# Reshaping a minibinder against the ferric uptake regulation protein

The starting design is a 93-residue minibinder modelled with its β-sheet against the ferric uptake regulation protein from Burkholderiales.

Target sequence: MPMPVLEQLQGAGLRATLPRVKVLEFFAAAGPRHVSAEDVFRHLMAEKIDIGLATVYRVLSQFVEAGILTSGTLDGNRHVFELNDGKRHDHIICLSCGKVDEFSDPLIDGREKAAADALGYLLTGHHLVLHGYCADCRPKQRPAPGEAALAGAAGHEDRQGAG

Starting binder sequence: MSEREREIERYVRKAKREIESVEEKGKDSSTYFSLDAEKTDKHLDIYVEYDAEKGIIKVNISFNDKKNIDREFSSFEDLKDYVERKIREYFSQ

This is the structural model for those sequences.
Amino acid sequence: MPMPVLEQLQGAGLRATLPRVKVLEFFAAAGPRHVSAEDVFRHLMAEKIDIGLATVYRVLSQFVEAGILTSGTLDGNRHVFELNDGKRHDHIICLSCGKVDEFSDPLIDGREKAAADALGYLLTGHHLVLHGYCADCRPKQRPAPGEAALAGAAGHEDRQGAG
Amino acid sequence: MSEREREIERYVRKAKREIESVEEKGKDSSTYFSLDAEKTDKHLDIYVEYDAEKGIIKVNISFNDKKNIDREFSSFEDLKDYVERKIREYFSQ
Repeated sequence: MPMPVLEQLQGAGLRATLPRVKVLEFFAAAGPRHVSAEDVFRHLMAEKIDIGLATVYRVLSQFVEAGILTSGTLDGNRHVFELNDGKRHDHIICLSCGKVDEFSDPLIDGREKAAADALGYLLTGHHLVLHGYCADCRPKQRPAPGEAALAGAAGHEDRQGAG
Repeated sequence: MSEREREIERYVRKAKREIESVEEKGKDSSTYFSLDAEKTDKHLDIYVEYDAEKGIIKVNISFNDKKNIDREFSSFEDLKDYVERKIREYFSQ
């Protein structure tokens, strides 16, 4: 049976262990893209794999160090992980429904680098998370103070006219 | 003091610093750290989570990715004593 998980671990310089194999299989199943250590732990428990939460953290940390995963903070206090696809992605979260969209913008990346250069830093990474209201949730929000409402736009109550 | 005894004292000190960092925040927080033997495959992995509103401290200790323990404490001092004892027991074998 081909074991692409085993090849991926070997390519990253990691010896295959039961926890490493099971955690990487979870991510490789093309399911969740932004998961916490607790989400991984609950999945392993549901499959009756007796791996403690501290072990899950160890494996996730090793995978981030090896470049297999990336990590970040999407929901305030919670760290999340996803497979590293070779591209950095920034995130935007809907404050109403929790939808997460991904984006990548070289102009933002360039401005971040320019800011670090101006302060004398070698930039080695960034985490950018935006918050807002998605297309489905935006029409249900009150305009911010000073924002012109499109009240005269015939029948566009659920449409974002300012785009 | 033997090399192994010095290694164990380093682990105990690291664990106490990690636990104290959670205590010093005084709000919901957590830490994860590992203690890896220098010459063997032995390791401990420790996760600590503090719920400041309830005053509950949770710990998970995993022994070489096999056996693990979950405990709750209401005192950081009791947690530190417990974790120190587990470190000494495990690495003295």

Binder Y32 and Y47 lie against target A54 and Y57, with Y47 also reaching target L53. Binder D36, H43 and D45 gather around target R58. Binder N60 hydrogen-bonds to the backbone of target A54, while binder S62 and D65 meet target T55.

All structures and binding outcomes here come from computation, not measurement. Each variant changes the binder and is compared with the baseline, the best design so far.

## 1. Y47R

Is the Y47R variant predicted to bind worse than the baseline?

Prediction: Yes, worse. Binder Y47, on strand 2, rests against target L53, A54 and Y57, whereas the arginine variant has no reliable placement. A charged side chain probably suits this largely nonpolar patch poorly.

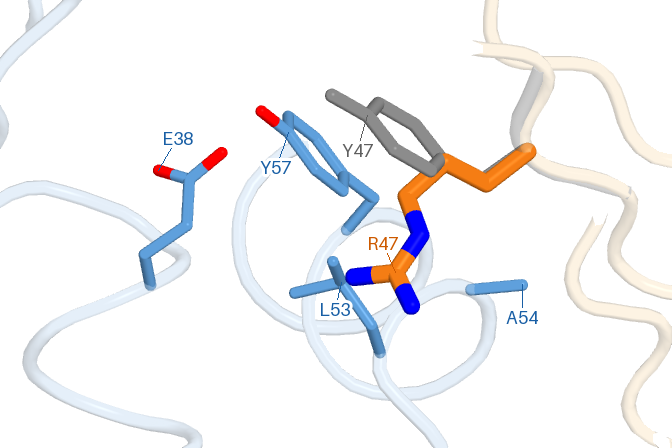
Y47R overlaid on the baseline pose, with the old side chain in gray, the new one in orange and target E38, L53, A54 and Y57 in blue. Dashes in these pictures mark polar contacts in a single prediction; the text goes by what most predictions agree on, which may be fewer bonds.

## 2. D45R

A colleague expects D45R to bind more poorly than the baseline. Does the model agree?

Prediction: Yes, it does. Binder D45, on strand 2, touches target A54 and forms a salt bridge with target R58. With arginine, the binding arrangement becomes uncertain, plausibly because a long, positive side chain crowds and repels R58.

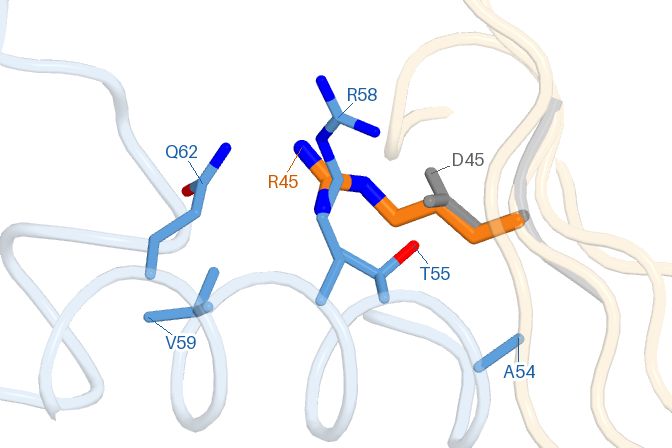
D45R overlaid on the baseline pose, near target A54, T55 and R58.

## 3. S62I

In which direction does S62I push predicted binding?

Prediction: Downward. Binder S62, on strand 3, hydrogen-bonds to target T55. Isoleucine removes the hydroxyl and adds branched bulk, either of which could explain why no convincing complex emerges.

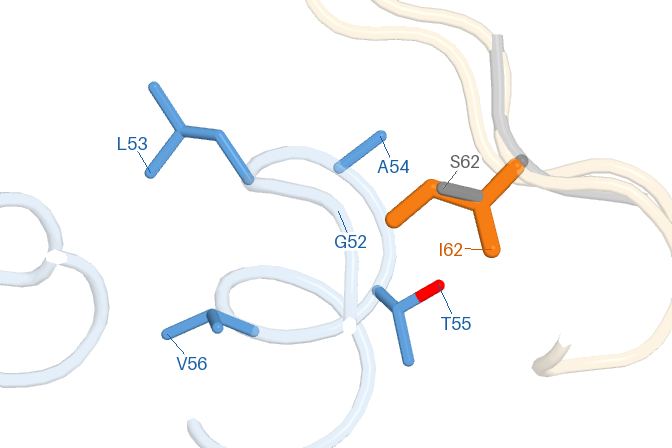
S62I overlaid on the baseline pose, near target G52, A54 and T55.

## 4. N60R

True or false: N60R boosts the binder's predicted affinity.

Prediction: False; computed affinity goes down. Binder N60, on strand 3, sits against target G52 and hydrogen-bonds to the backbone of target A54. The variant cannot be placed with confidence. Arginine is probably too long for a site so close to the target's main chain.

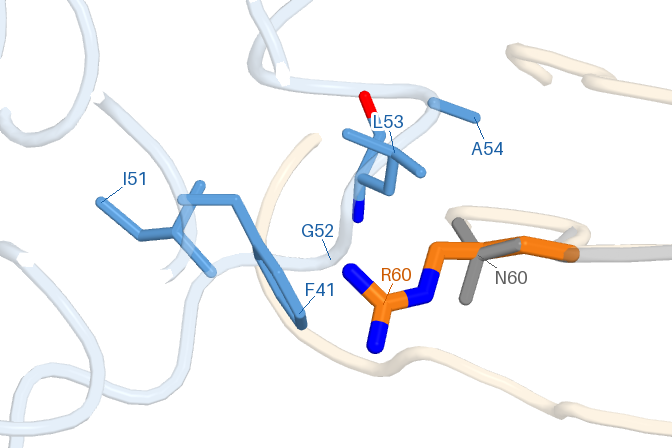
N60R overlaid on the baseline pose, near target F41, G52, L53 and A54.

## 5. D45N+N60T

Is D45N+N60T expected to be worse at binding than the baseline?

Prediction: Yes, worse, and its position on the target is unresolved. Binder N45 lacks the charge that pairs with target R58, and binder T60 may be too short to reach the backbone of target A54. Because the changes come together, neither can be singled out.

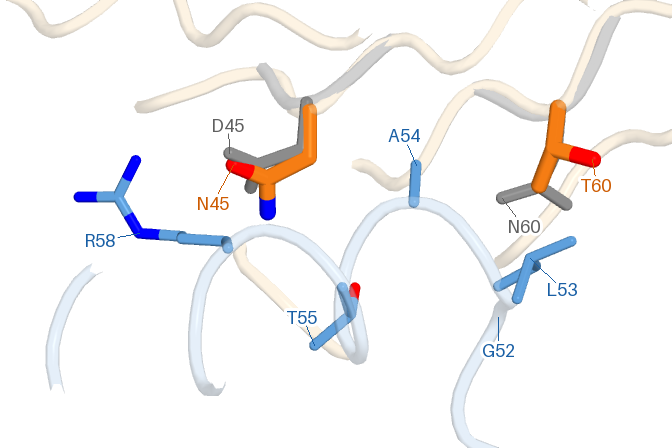
D45N+N60T overlaid on the baseline pose, near target G52, A54 and R58.

## 6. N60A+S62E

Is a colleague justified in expecting weaker binding from N60A+S62E?

Prediction: Yes, modelled binding weakens, with no dependable pose. The changes replace both strand 3 side chains that hydrogen-bond to target A54 and T55. Alanine has no polar side-chain group, and glutamate brings length and charge where serine is compact. Either or both could be responsible.

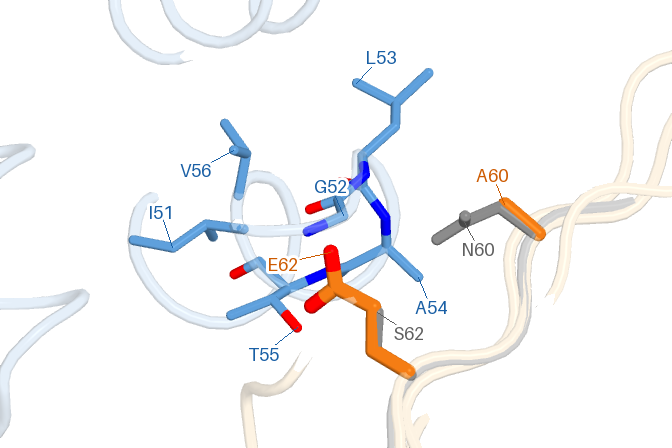
N60A+S62E overlaid on the baseline pose, near target G52, A54 and T55.

## 7. D45W

Which way does D45W move computed binding?

Prediction: Downward. Tryptophan can stack on arginine, but no trustworthy arrangement replaces the contacts of binder D45 with target A54 and R58. As with D45R, the result suggests limited room at this position.

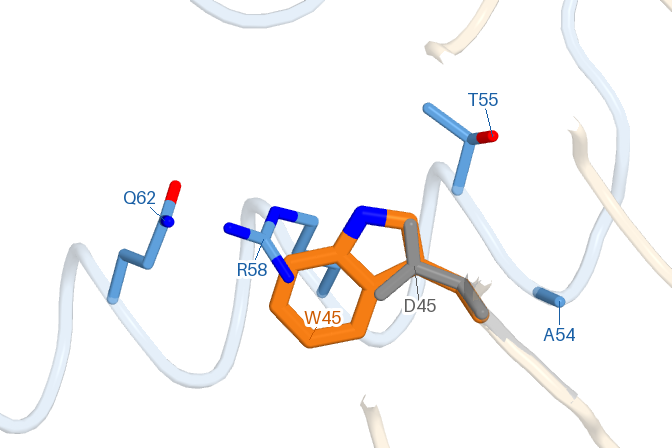
D45W overlaid on the baseline pose, near target A54, T55, R58 and Q62.

## 8. D45V

True or false: D45V raises the expected affinity for the target.

Prediction: False; expected affinity falls, and the pose is uncertain. Valine cannot form the salt bridge that binder D45 makes with target R58, and its branch next to the backbone may fit badly against target A54. This variant alone cannot separate charge from shape.

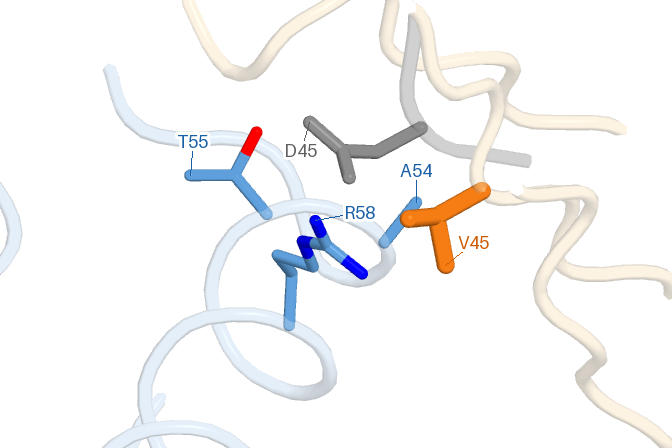
D45V with target A54, T55 and R58.

## 9. N68D

Does the N68D variant bind worse than the baseline in the model?

Prediction: Yes, worse. Binder N68, on strand 4, only grazes target D50 and G52, yet aspartate leaves the binder without a clear placement. The two side chains are similar in shape, so repulsion from target D50 is a reasonable explanation.

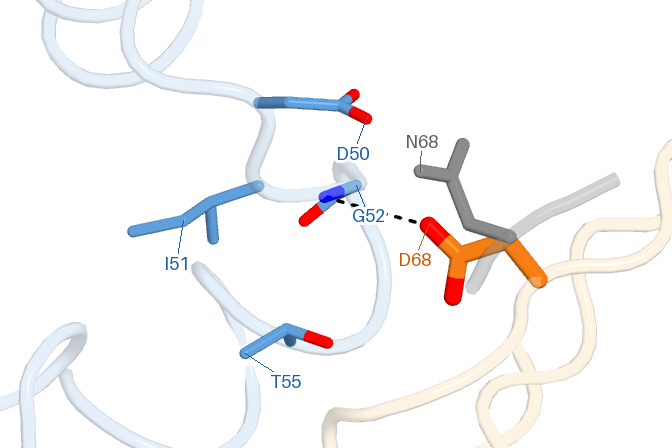
N68D with target D50, I51, G52 and T55.

## 10. E77S

A colleague thinks E77S binds more poorly than the baseline. Does the computation bear that out?

Prediction: No, it is predicted to bind more strongly. Binder position 77 lies on helix 2, where neither glutamate nor serine keeps up any contact with the target, so the contacts do not explain the gain. E77S is carried forward, replacing the starting design as the baseline.

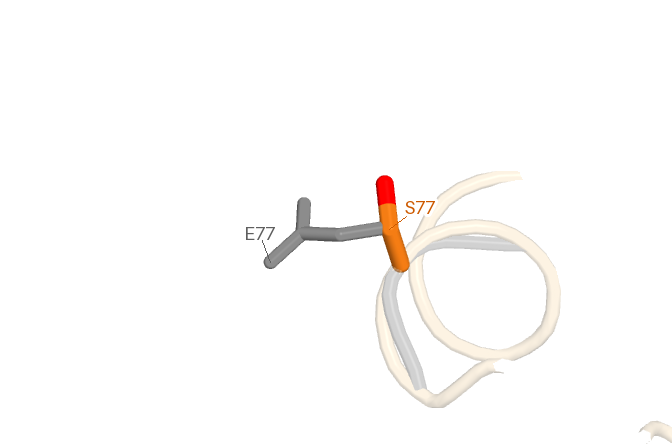
E77S with the earlier binder overlaid on the new pose and no target residue near enough to draw.

## 11. K25T+H43W

In which direction does K25T+H43W push modelled binding?

Prediction: Sharply downward, with no credible pose. Binder K25, on helix 1, has no lasting target contact, while binder H43, on strand 2, leans on target R58. Crowding by the larger tryptophan ring is plausible, but an effect of K25T cannot be excluded.

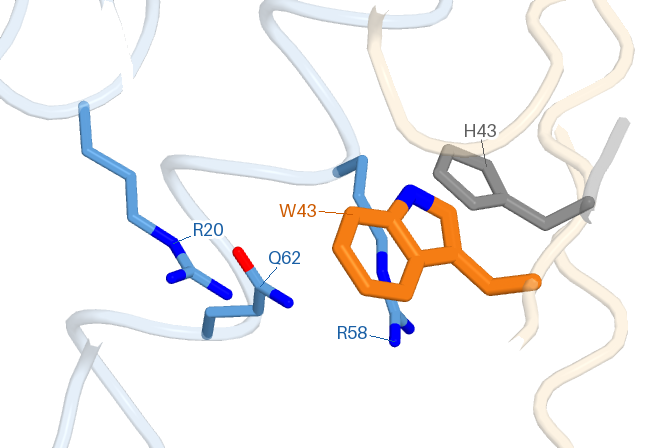
H43W with target R20, R58 and Q62.

## 12. S62T

True or false: S62T improves computed affinity.

Prediction: False; computed affinity drops steeply. Threonine retains a hydroxyl like the one binder S62 offers target T55, yet the complex is no longer well defined. Threonine and isoleucine both branch at the β-carbon, so their results together suggest that this site has little room for a branch.

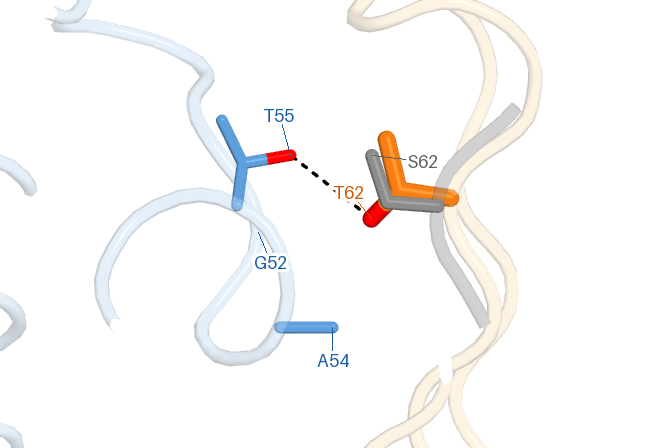
S62T with target G52, A54 and T55.

## 13. T31Q

Is predicted binding worse for T31Q than for the baseline?

Prediction: No, they are comparable. Binder position 31 is on strand 1, next to Y32, but neither threonine nor glutamine engages the target consistently. Neighboring side chains on a strand usually point to opposite faces, which may explain the tolerance. The baseline keeps T31.

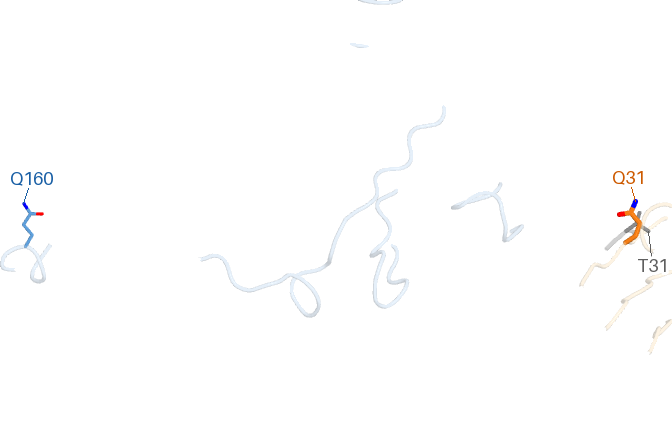
T31Q with target Q160.

## 14. Y32L+D45V

A colleague expects Y32L+D45V to bind less well than the baseline. Is that the computed outcome?

Prediction: Yes, by a wide margin. In this baseline, binder Y32 on strand 1 contacts target A54, Y57 and R58, and binder D45 pairs with R58. The variant finds no reliable pose. Leucine may cover less of that surface than a ring does, but D45V is already unfavorable in the starting design, so the share due to Y32L is unknown.

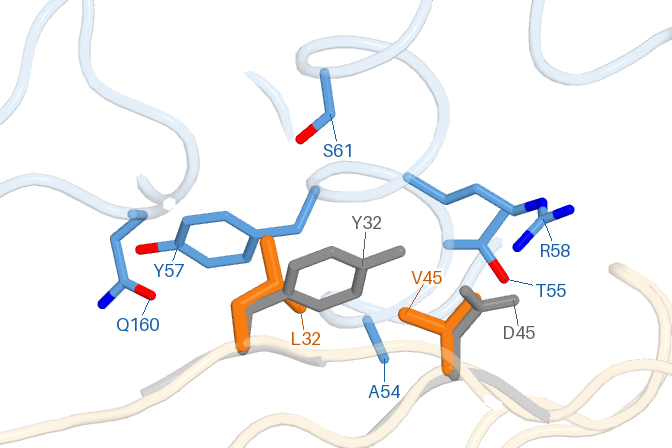
Y32L+D45V overlaid on the baseline pose, near target A54, Y57 and R58.

## 15. N68H

Which way does N68H shift predicted binding?

Prediction: Upward. In the current baseline, binder N68 hydrogen-bonds to target D50 and rests on target G52, and histidine does the same. The contacts alone therefore do not explain the gain. The ring may fit this target loop better, while avoiding the negative charge of aspartate. N68H joins E77S in the baseline.

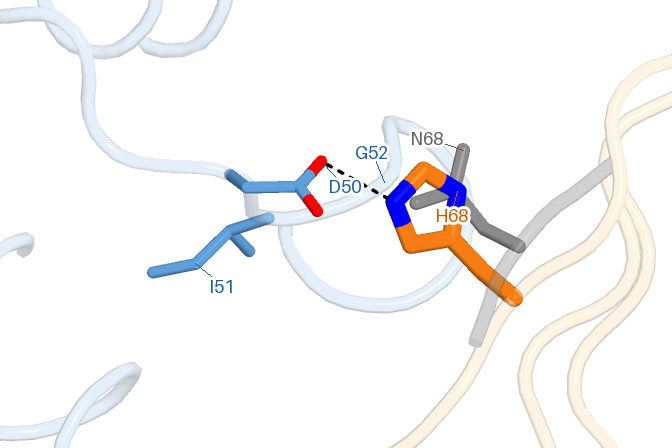
N68H with target D50, I51 and G52.

## 16. T31V+D45A

True or false: T31V+D45A boosts modelled affinity.

Prediction: True, modelled affinity goes up. Binder A45 still touches target A54 and R58, though the salt bridge is gone. Binder D65, in a loop, gains its own salt bridge with target R58 and a hydrogen bond to target T55, while binder Y32 loses contact with target A54. Binder V31, like T31, makes no persistent target contact.

Alanine may fit where larger replacements do not, letting D65 take over the charge pairing. Valine may also favor the strand at position 31, and neither change is tested alone. Both enter the baseline.

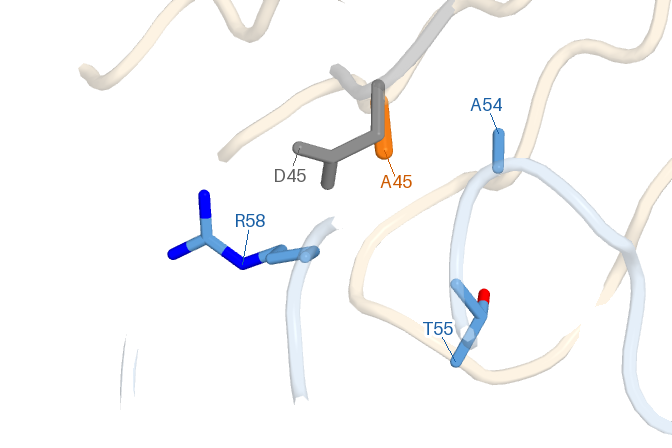
D45A with target A54, T55 and R58.

## 17. Y47V

Is the Y47V variant expected to bind worse than the baseline?

Prediction: No, they are about level. Binder V47 keeps the tyrosine's contacts with target L53, A54 and Y57. Elsewhere, binder N60 gains contact with target L53, binder H68 loses contact with target I51, and binder E49 comes close to the like-charged target E38. Set beside Y47R, this suggests that nonpolar character matters more here than a ring. The baseline keeps Y47.

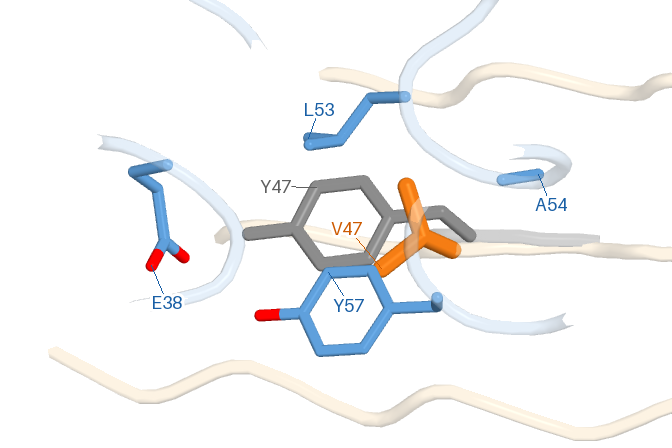
Y47V with target E38, L53, A54 and Y57.

## The best design and what the target wants

The best design is variant 16, which carries T31V+D45A+N68H+E77S. It is predicted to bind far better than the starting design, and its interface is modelled with confidence.

Final binder sequence: MSEREREIERYVRKAKREIESVEEKGKDSSVYFSLDAEKTDKHLAIYVEYDAEKGIIKVNISFNDKKHIDREFSSFSDLKDYVERKIREYFSQ

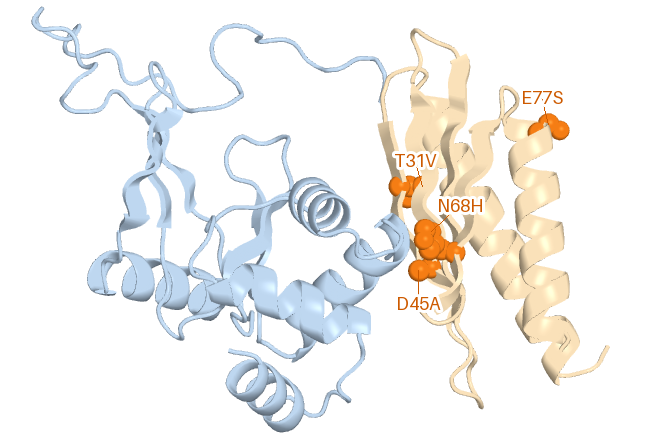
The whole final complex, with the target in pale blue, the binder in pale orange and the side chains that differ from the start as orange spheres.

The predictions favor a sheet that fits closely against the target from D50 to R58. Target L53, A54 and Y57 call for nonpolar surface at binder position 47, where tyrosine and valine serve comparably. Target R58 is best surrounded by binder Y32 and H43, with salt bridges from binder D36 and D65. Binder position 45 appears to need a compact side chain and can do without a charge, at least as alanine alongside V31.

The favored polar contacts come from binder N60 to the backbone of target L53 and A54, from binder S62 and D65 to target T55, and from binder H68 to target D50. Serine is also favored at binder position 77, for reasons the contacts do not reveal.

In the binder, the predictions argue against arginine at 45, 47 or 60, tryptophan or valine at 45, β-branching at 62 and aspartate at 68. Replacing Y32 or H43 also calls for caution, although that evidence comes only from paired changes.